The target is a DUF3572 domain-containing protein from Alphaproteobacteria.

Target sequence: MAKREPEPGLQDAETVGLAALAFLAEDAPRLGRFLALTGIGPDQLRSAADAPETLLAVLDHLLGDESLLLVFASTRGIRPETLVPAREALARTLGSETVHE

Starting antibody Fv, numbered sequentially along each chain: VH: EVQLVESGGDLVKPGGSLKLSCAASGFTFSSARMSWVRQTPDKRLEWVATIRHDGSRKYYPDTVKGRFTISRDNAKNTLYLQMSSLKSEDTAMYYCTRNPGFDLGSLGFMDYWGQGTSVTVSS VL: NIMMTQSPSSLAVSAGEKVTMNCKSSQSHNRYYDPSNFVAWYQQKPGQSPKLLIYWGSKRASGVPDRFTGSGSGTDFTLTISSVQTEDLAVYYCHQILNVSRQTFGGGTKLEIK

Modelled complex:
């Protein structure tokens, strides 16, 4: 096998994204900051919370804020190193490819 | 008020087919992830299928994969379960369930359940 | 294969007593996250559909009295009713979500009130 590292499948990536969204939603300041920084409206989020683009935006938000990422990871039992592969799996669903960070 | 009303349950013979419907009201159906869960005569609960809000992804356990198809019509606020190659172990009360999408806290927990529709597979 | 073992299968108590019921999952070999709080509890009263009580392991659903408490870690999960009321007569089910396509219910605990 040319590529050695096991990566999350789409189902695990969706699960991580949904857990991350729930984590943000439990804390009004965290959710508010996410919406402000991404420009996602509250109605847009409410109507498409489980959409791949919404989950991708959530994972990108956490990847851009390491201290918040580590709180999420400890709260939900997520290994932080899986967020980039999970994000990439979601991005492939939308027909875009992303560079590793 | 959220309402989920299942219909289409019947007595069928093994190998037969049946299509269940679930009429939804009291919430924005097109924004909610939906599931089917069945309760067998011994009162055990078994997850059967889940469908994303837009129908773009469908998930099944191995016990029904290839035999059951979940679908939705967002214009009609209706969830469906097409069952084929039915077996006696498919005998159950079938519940339509909502996984909250607009409450932002749902991974796949079922916050509303319909009354159920009864399916019996017997010769 | 995910297995949820729920205990006891049934119990009978007097109103006002504290009740504890347990659910144990077979651990999935998921390399990416620990689903220890991906757990819900449902109440099914006689002749009724199940109703969500607890989600994310410990959060009470809207309208659920605070006598219902969910807790757990690892593969062991607990529902506690601090002072049982007569209307709590039901079967209680745990539910674990390992991922969006792998979920399972426990076999249920039947609670009767003497």
């Amino acid at each position: 096998m040319a590529k050695r590292e096991p990566e999350p499948g789409l189902q695990d990536a969706e699960t991580v994204g949904l857990a991350a969204l729930a984590f943000l939603a439990e804390d009004a300041p965290r959710l508010g900051r996410f919406l402000a920084l991404t420009g996602i409206g509250p109605d847009q989020l409410r109507s498409a919370a489980d959409a791949p683009e919404t989950l991708l935006a959530v994972l990108d938000h956490l990847l851009g804020d390491e201290s918040l990422l580590l709180v999420f990871a400890s709260t939900r039992g997520i290994r932080p190193e899986t967020l980039v592969p999970a994000r990439e799996a979601l991005a492939r669903t939308l027909g875009s490819e992303t560079v590793h960070e | 008020e959220v309402q989920l009303v299942e219909s289409g349950g019947d007595l069928v013979k093994p190998g037969g087919s049946l299509k269940l419907s679930c009429a939804a009201s009291g919430f924005t159906f097109s924004s909610a992830r939906m599931s089917w869960v069945r309760q067998t005569p011994d009162k055990r609960l078994e997850w059967v299928a889940t469908i994303r809000h837009d129908g773009s992804r469908k998930y099944y356990p191995d016990t029904v994969k290839g035999r059951f198809t979940i679908s939705r019509d967002n214009a009609k606020n209706t969830l469906y379960l097409q069952m084929s190659s039915l077996k006696s172990e498919d005998t159950a009360m079938y519940y339509c369930t909502r996984n909250p999408g607009f409450d932002l806290g749902s991974l796949g927990f079922m916050d509303y359940w319909g009354q159920g529709t009864s399916v019996t597979v017997s010769s | 294969n995910i297995m949820m073992t729920q205990s006891p299968s049934s119990l009978a108590v007097s109103a006002g007593e504290k009740v504890t019921m347990n659910c144990k999952s077979s651990q999935s070999h998921n390399r990416y996250y620990d689903p220890s709080n991906f757990v819900a509890w449902y109440q099914q009263k006689p002749g009724q559909s199940p109703k969500l009580l607890i989600y994310w392991g410990s959060k009470r659903a809207s309208g659920v009295p605070d006598r219902f408490t969910g807790s757990g870690s690892g593969t062991d999960f607990t529902l506690t009713i601090s002072s049982v009321q007569t209307e709590d007569l039901a079967v209680y089910y745990c539910h674990q979500i390992l991922n969006v396509s792998r979920q399972t219910f426990g076999g249920g605990t039947k609670l009767e009130i003497k």

All structures and effects on binding described here are a model's predictions, plausible estimates rather than measurements.

The first candidate mutates heavy-chain glycine 101 to tyrosine and light-chain aspartate 34 to tyrosine, and is expected to be a much weaker binder. In the starting design, Gly101 grazes target Ala49, while Asp34 rests against target Gly77 and forms a backbone hydrogen bond with it. The mutant cannot be placed reliably on the target, so there are no new contacts to interpret and neither tyrosine can be singled out. The starting design remains the parent sequence.

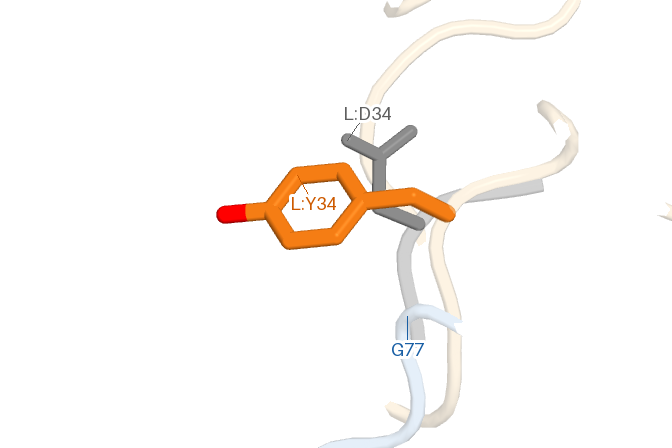
Light-chain aspartate 34 to tyrosine near target Gly77, with the old side chain gray, the new one orange and target residues blue. Throughout, dashed lines are the polar contacts of just the one model drawn; the text follows the consensus of the predictions, so the two can differ.

Mutating heavy-chain histidine 53 to arginine and light-chain valine 100 to isoleucine is expected to hurt. His53, in CDR-H2, hydrogen bonds to target Asp50, whereas arginine lies against target Arg46, bringing two positive charges together. Val100, in CDR-L3, contacts target Gln11, Glu14 and Thr15, but isoleucine makes no lasting contact. The whole pose shifts, and either mutation could be responsible. Both are dropped.

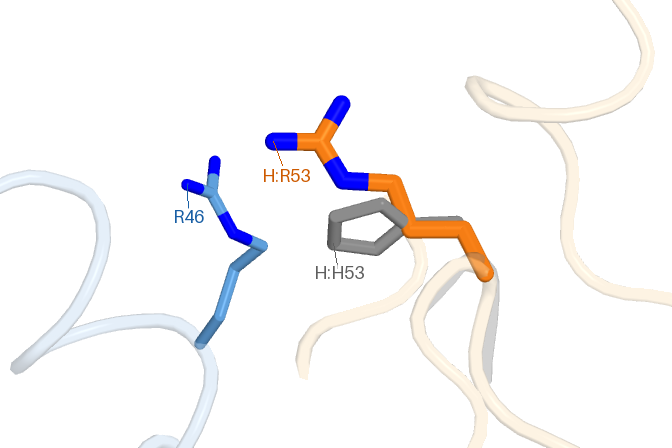
Heavy-chain histidine 53 to arginine near target Arg46, with the old binder overlaid on the new pose.

Next, heavy-chain glycine 108 to leucine is expected to help greatly. Glycine at this CDR-H3 position has no consistent contact, while leucine reaches Leu18 on a target helix. Burying two nonpolar side chains against each other probably accounts for the gain. Other contacts appear too, including heavy-chain Tyr59 against target Glu14 and light-chain Val100 against target Thr15. This candidate becomes the parent sequence.

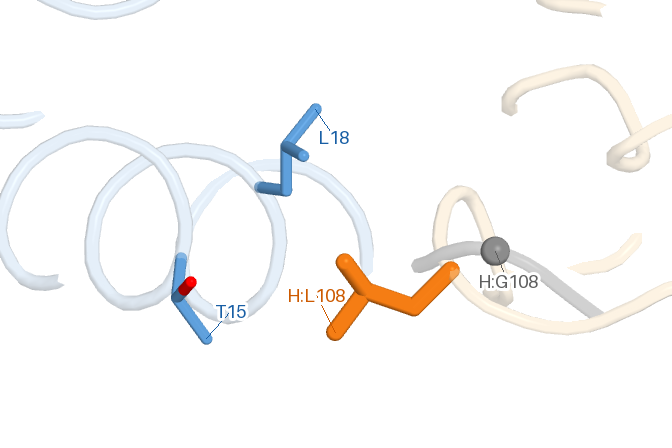
Heavy-chain glycine 108 to leucine, with target Thr15 and Leu18.

With heavy-chain serine 30 to arginine and light-chain phenylalanine 38 to alanine, the candidate is expected to be a weaker binder. Ser30 only brushes target Ser47, and arginine finds no stable partner. Phe38 covers target Thr15, Ala19 and Ile78, a largely nonpolar patch that alanine is too short to reach. Light-chain Tyr32 also loses hydrogen bonds to the target backbone. Removing the ring is the likelier cause, though it is not tested alone. The parent sequence stays.

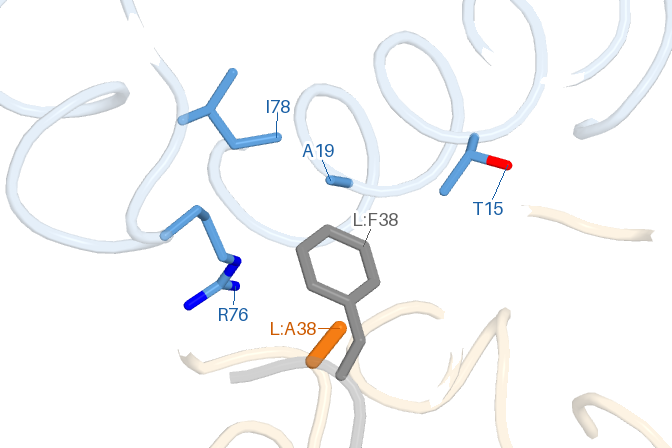
Light-chain phenylalanine 38 to alanine, with target Thr15, Ala19, Arg76 and Ile78.

Heavy-chain serine 31 to lysine, paired with light-chain tyrosine 32 to glutamine, is expected to hurt. Lysine keeps serine's contact with target Ser47 but brings a positive charge near target Arg46. In CDR-L1, glutamine retains contacts with target Pro8, Arg79 and Thr82, yet loses tyrosine's hydrogen bonds to the backbone of target Pro6 and Glu7 and its packing against Glu7 and Asp12. Repulsion and lost contact may both contribute, and neither mutation is kept.

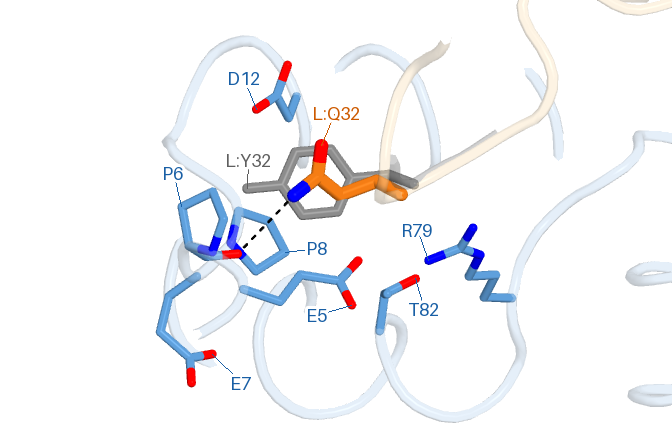
Light-chain tyrosine 32 to glutamine, with target residues including Pro6, Glu7, Pro8, Asp12, Arg79 and Thr82.

Changing light-chain valine 100 to asparagine is expected to hurt badly. Valine nestles against target Gln11, Glu14 and Thr15, and its backbone hydrogen bonds to Thr15. Asparagine exchanges all this for a hydrogen bond to Glu14, and heavy-chain Arg33 loses its salt bridges to target Glu14 and Asp50. Since isoleucine also lost valine's contacts, the site seems to need a particular size and shape as well as nonpolar character. Valine stays.

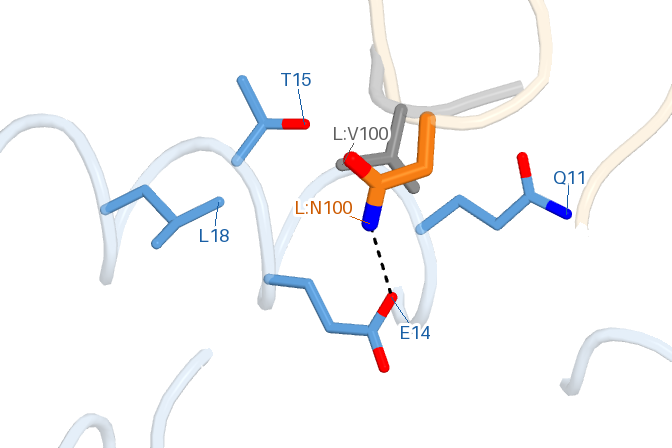
Light-chain valine 100 to asparagine, with target Gln11, Glu14, Thr15 and Leu18.

A candidate with heavy-chain phenylalanine 102 to histidine and heavy-chain serine 106 to asparagine is expected to be a stronger binder. Phe102 lies against target Leu21, Ala25, Leu31, Leu45 and Arg46, while histidine only skims Arg46. Asn106 lightly touches target Ala22, where serine had no steady contact. Heavy-chain Leu104 gains packing against target Leu45 and Arg46, so CDR-H3 may settle differently, but the contacts do not clearly explain the gain. Both mutations enter the parent sequence.

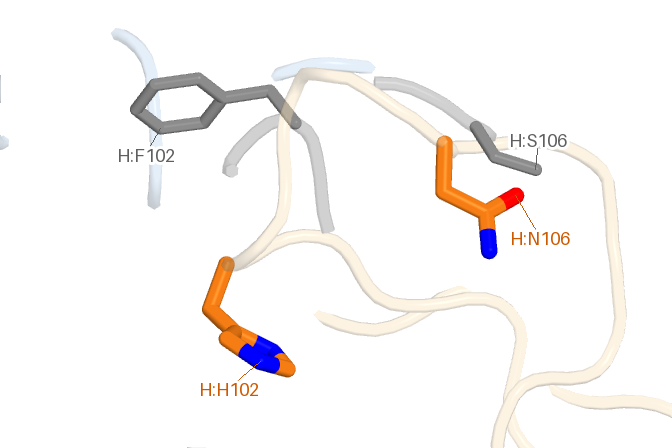
Heavy-chain phenylalanine 102 to histidine and serine 106 to asparagine, with the old binder overlaid on the new pose and no target residue close enough to draw.

Heavy-chain glycine 105 to serine is expected to make little difference. Both residues sit at the edge of contact with target Ala22, Ala25 and Glu26. The small hydroxyl side chain appears to fit without finding a partner, and the parent sequence keeps glycine.

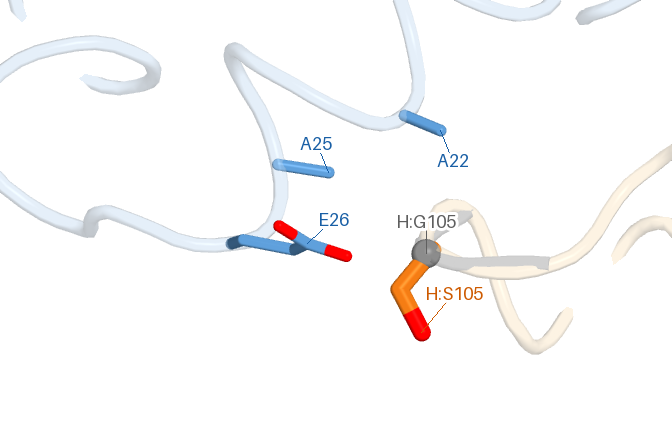
Heavy-chain glycine 105 to serine, with target Ala22, Ala25 and Glu26.

Combining heavy-chain glycine 105 to serine with light-chain arginine 31 to lysine leaves predicted binding about the same. Serine again brushes the same target residues. Arg31 forms a salt bridge with target Glu5, whereas lysine rests on target Pro6 and makes a backbone hydrogen bond to target Arg79. The exchange looks roughly even and is not carried forward.

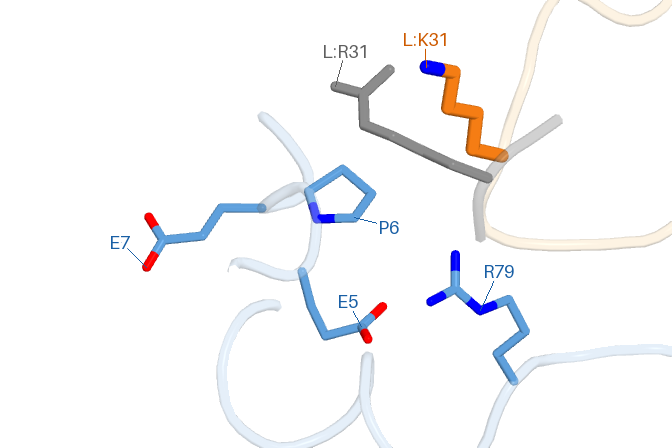
Light-chain arginine 31 to lysine, with target Glu5, Pro6, Glu7 and Arg79.

On its own, light-chain arginine 31 to lysine is expected neither to help nor to hurt. Lysine again trades the salt bridge with target Glu5 for contact with Pro6, this time without the bond to Arg79. Elsewhere, heavy-chain Arg52 gains a salt bridge to target Glu97. The Glu5 pairing seems dispensable, perhaps because it is exposed to water. The parent sequence is unchanged.

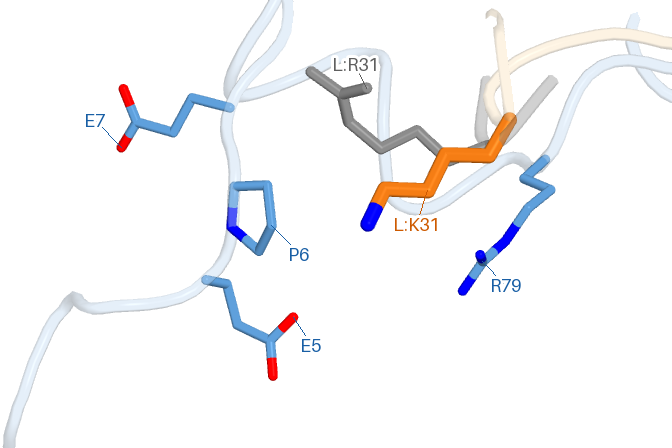
Light-chain arginine 31 to lysine as a single mutation, with target Glu5, Pro6, Glu7 and Arg79.

Mutating heavy-chain tyrosine 59 to lysine and light-chain tyrosine 32 to serine is expected to give a weaker binder. Tyr59 leans on target Gln11 and hydrogen bonds to Glu14, but lysine hardly reaches Gln11 and forms no salt bridge in return. Ser32 keeps only the backbone bond to target Arg79, giving up tyrosine's contacts with Pro6, Pro8, Asp12 and Thr82. Heavy-chain Leu108 also loses target Leu18. Each ring plausibly matters, and both stay.

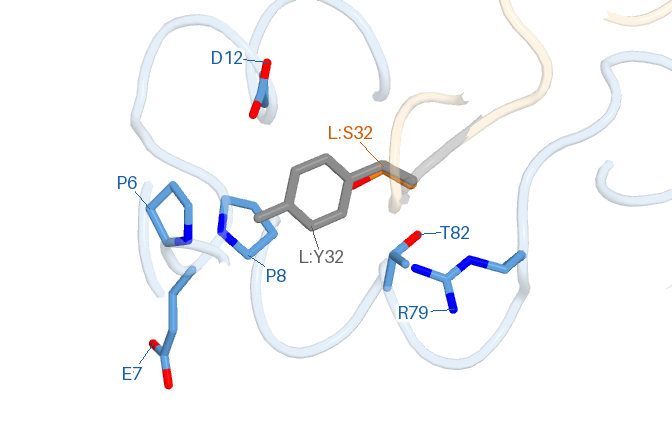
Light-chain tyrosine 32 to serine, with target residues including Pro6, Pro8, Asp12, Arg79 and Thr82.

Little change is expected from light-chain tyrosine 33 to isoleucine together with light-chain asparagine 99 to histidine. Isoleucine keeps tyrosine's contact with target Ile78 and swaps Thr15 and Val16 for Gln11. His99 rests against target Asp12, replacing asparagine's hydrogen bond to it and contact with Gln11. Light-chain Tyr32 gains packing on target Glu7 and Glu81, which may offset losses such as heavy-chain Leu108 leaving target Leu18. The pair is not adopted.

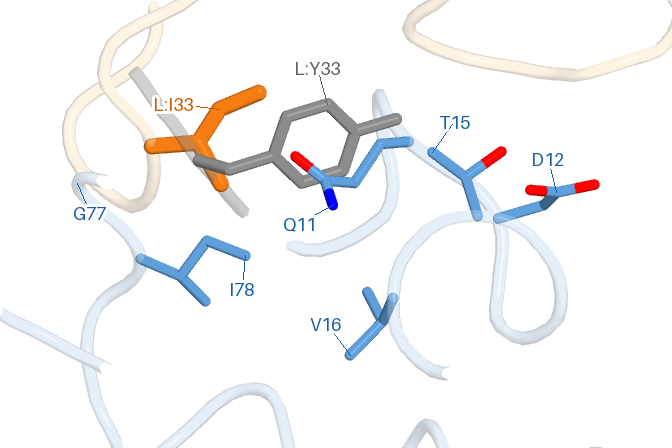
Light-chain tyrosine 33 to isoleucine, with target residues including Gln11, Thr15, Val16 and Ile78.

The candidate carrying heavy-chain arginine 33 to tyrosine and heavy-chain histidine 53 to isoleucine is expected to be a far weaker binder. Arg33, in CDR-H1, forms salt bridges to target Glu14 and Asp50. Tyrosine still hydrogen bonds to Asp50 but has no charge to offer. Ile53 loses histidine's hydrogen bonds to Asp50 and lies against target Arg46 and Ser47 instead. Heavy-chain Arg52 switches from target Glu14 to Asp50. Disruption of this polar network probably explains the loss, and the parent sequence stands.

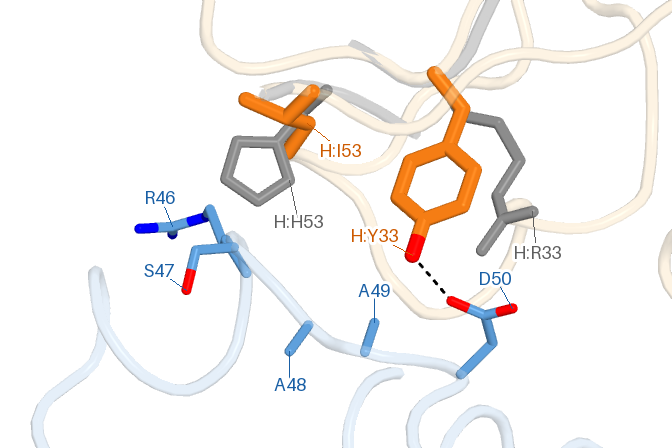
Heavy-chain arginine 33 to tyrosine and histidine 53 to isoleucine along target Arg46 to Asp50, with the old binder overlaid on the new pose.

Light-chain tyrosine 32 to lysine plus light-chain tryptophan 56 to tyrosine is expected to hurt. Tyr56, in CDR-L2, preserves tryptophan's contacts with target Ala19, Ala22 and Arg76. Lys32, however, sheds tyrosine's broad footprint and merely grazes target Thr82, while light-chain Tyr33 and Asp34 lose contacts with target Ile78 and Gly77, respectively. That points toward position 32, although none of its replacements is tested alone. Both mutations are discarded.

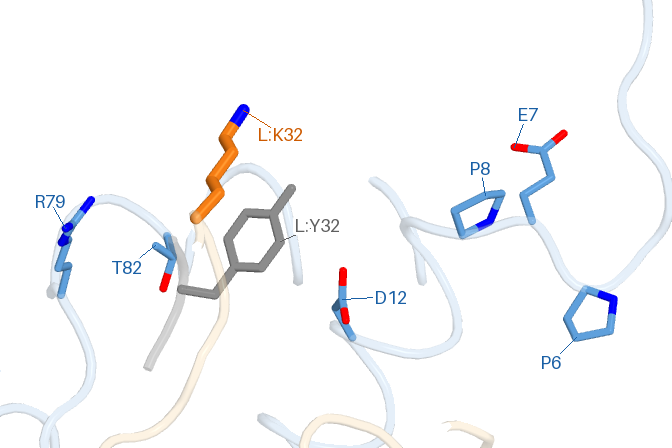
Light-chain tyrosine 32 to lysine, with target residues including Pro6, Pro8, Asp12, Arg79 and Thr82.

With heavy-chain glycine 101 to tyrosine and light-chain leucine 98 to phenylalanine, binding is expected to stay much the same. Gly101 is faintly in touch with target Arg46 and Ala49, and tyrosine only with Arg46. Position 98 moves its marginal contact from target Thr15 to Asp12. Neither ring finds a surface to bury, and neither is kept. Tyr101 seems tolerable here, though the parent sequence has changed since the first candidate.

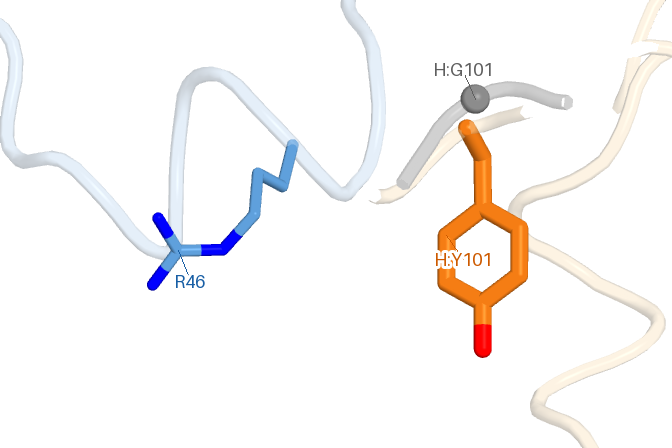
Heavy-chain glycine 101 to tyrosine near target Arg46.

A large loss in binding is expected from heavy-chain arginine 33 to asparagine with heavy-chain arginine 57 to glutamine. Asn33 offers a hydrogen bond to target Asp50 in place of salt bridges to Glu14 and Asp50, and Gln57 loses arginine's contact with target Leu10. Both candidates that neutralize position 33 fare very poorly, suggesting that this acidic site needs the charge, although each carries a second mutation. The arginines stay.

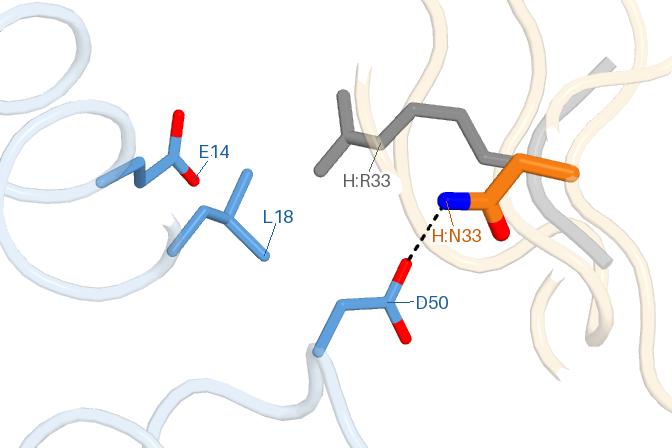
Heavy-chain arginine 33 to asparagine, with target Glu14, Leu18 and Asp50.

Mutating light-chain aspartate 34 to phenylalanine and light-chain glutamine 103 to leucine is expected to help. Phe34 gives up aspartate's contacts with target Gly77 and lies against target Arg79, whose long side chain can support an aromatic ring. Position 103 has no regular target contact before or after. CDR-L1 rearranges, with light-chain His29 gaining a backbone hydrogen bond to target Arg79 as Tyr32 loses one, and heavy-chain Leu108 adds contact with target Thr15. Credit cannot be divided between the mutations. Tyrosine at position 34 belonged to a much poorer candidate, so a ring alone is no guarantee. This candidate becomes the parent sequence.

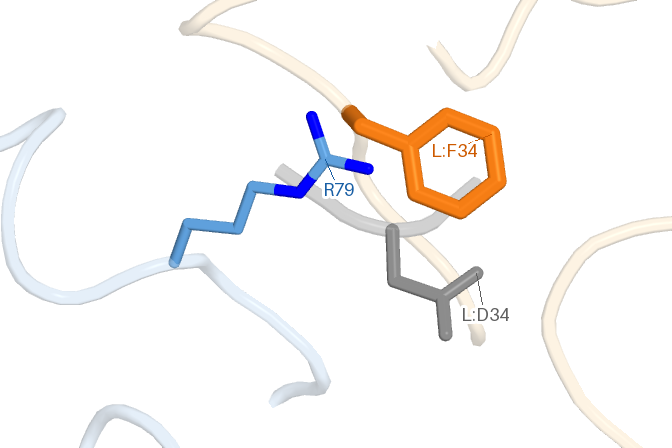
Light-chain aspartate 34 to phenylalanine near target Arg79, with the old binder overlaid on the new pose.

That parent sequence is the best overall, with a confidently modelled interface, and is expected to be a much stronger binder than the start. It carries heavy-chain His102, Asn106 and Leu108 and light-chain Phe34 and Leu103.

Final sequence: VH: EVQLVESGGDLVKPGGSLKLSCAASGFTFSSARMSWVRQTPDKRLEWVATIRHDGSRKYYPDTVKGRFTISRDNAKNTLYLQMSSLKSEDTAMYYCTRNPGHDLGNLLFMDYWGQGTSVTVSS VL: NIMMTQSPSSLAVSAGEKVTMNCKSSQSHNRYYFPSNFVAWYQQKPGQSPKLLIYWGSKRASGVPDRFTGSGSGTDFTLTISSVQTEDLAVYYCHQILNVSRLTFGGGTKLEIK

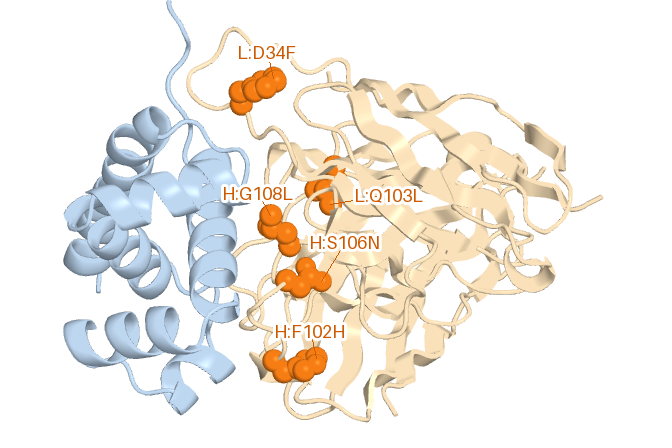
The final complex, with the target pale blue, the binder pale orange and side chains that differ from the start shown as orange spheres.

Against this target, the predictions favor nonpolar cover for the helical surface around Leu18, Leu21, Ala22, Ala25 and Leu45. Heavy-chain Leu104, Leu107 and Leu108 supply it, with Leu108 the clearest single gain. Compact light-chain Val100 suits target Gln11, Glu14 and Thr15. The acidic target residues Glu14 and Asp50 favor positive charges and hydrogen-bond donors, provided by heavy-chain Arg33, Arg52, His53 and Tyr59.

Aromatic light-chain residues carry much of the rest: Tyr32 along the target's N-terminal loop, Phe34 against target Arg79, and Phe38 and Trp56 over target Ala19 and Arg76. The predictions argue against shrinking Phe38, replacing Tyr32 with a nonaromatic polar residue, making light-chain position 100 polar or bulkier, neutralizing heavy-chain Arg33, or placing positive charge beside target Arg46. Apart from the asparagine at position 100, these cautions rest on paired mutations and are less certain.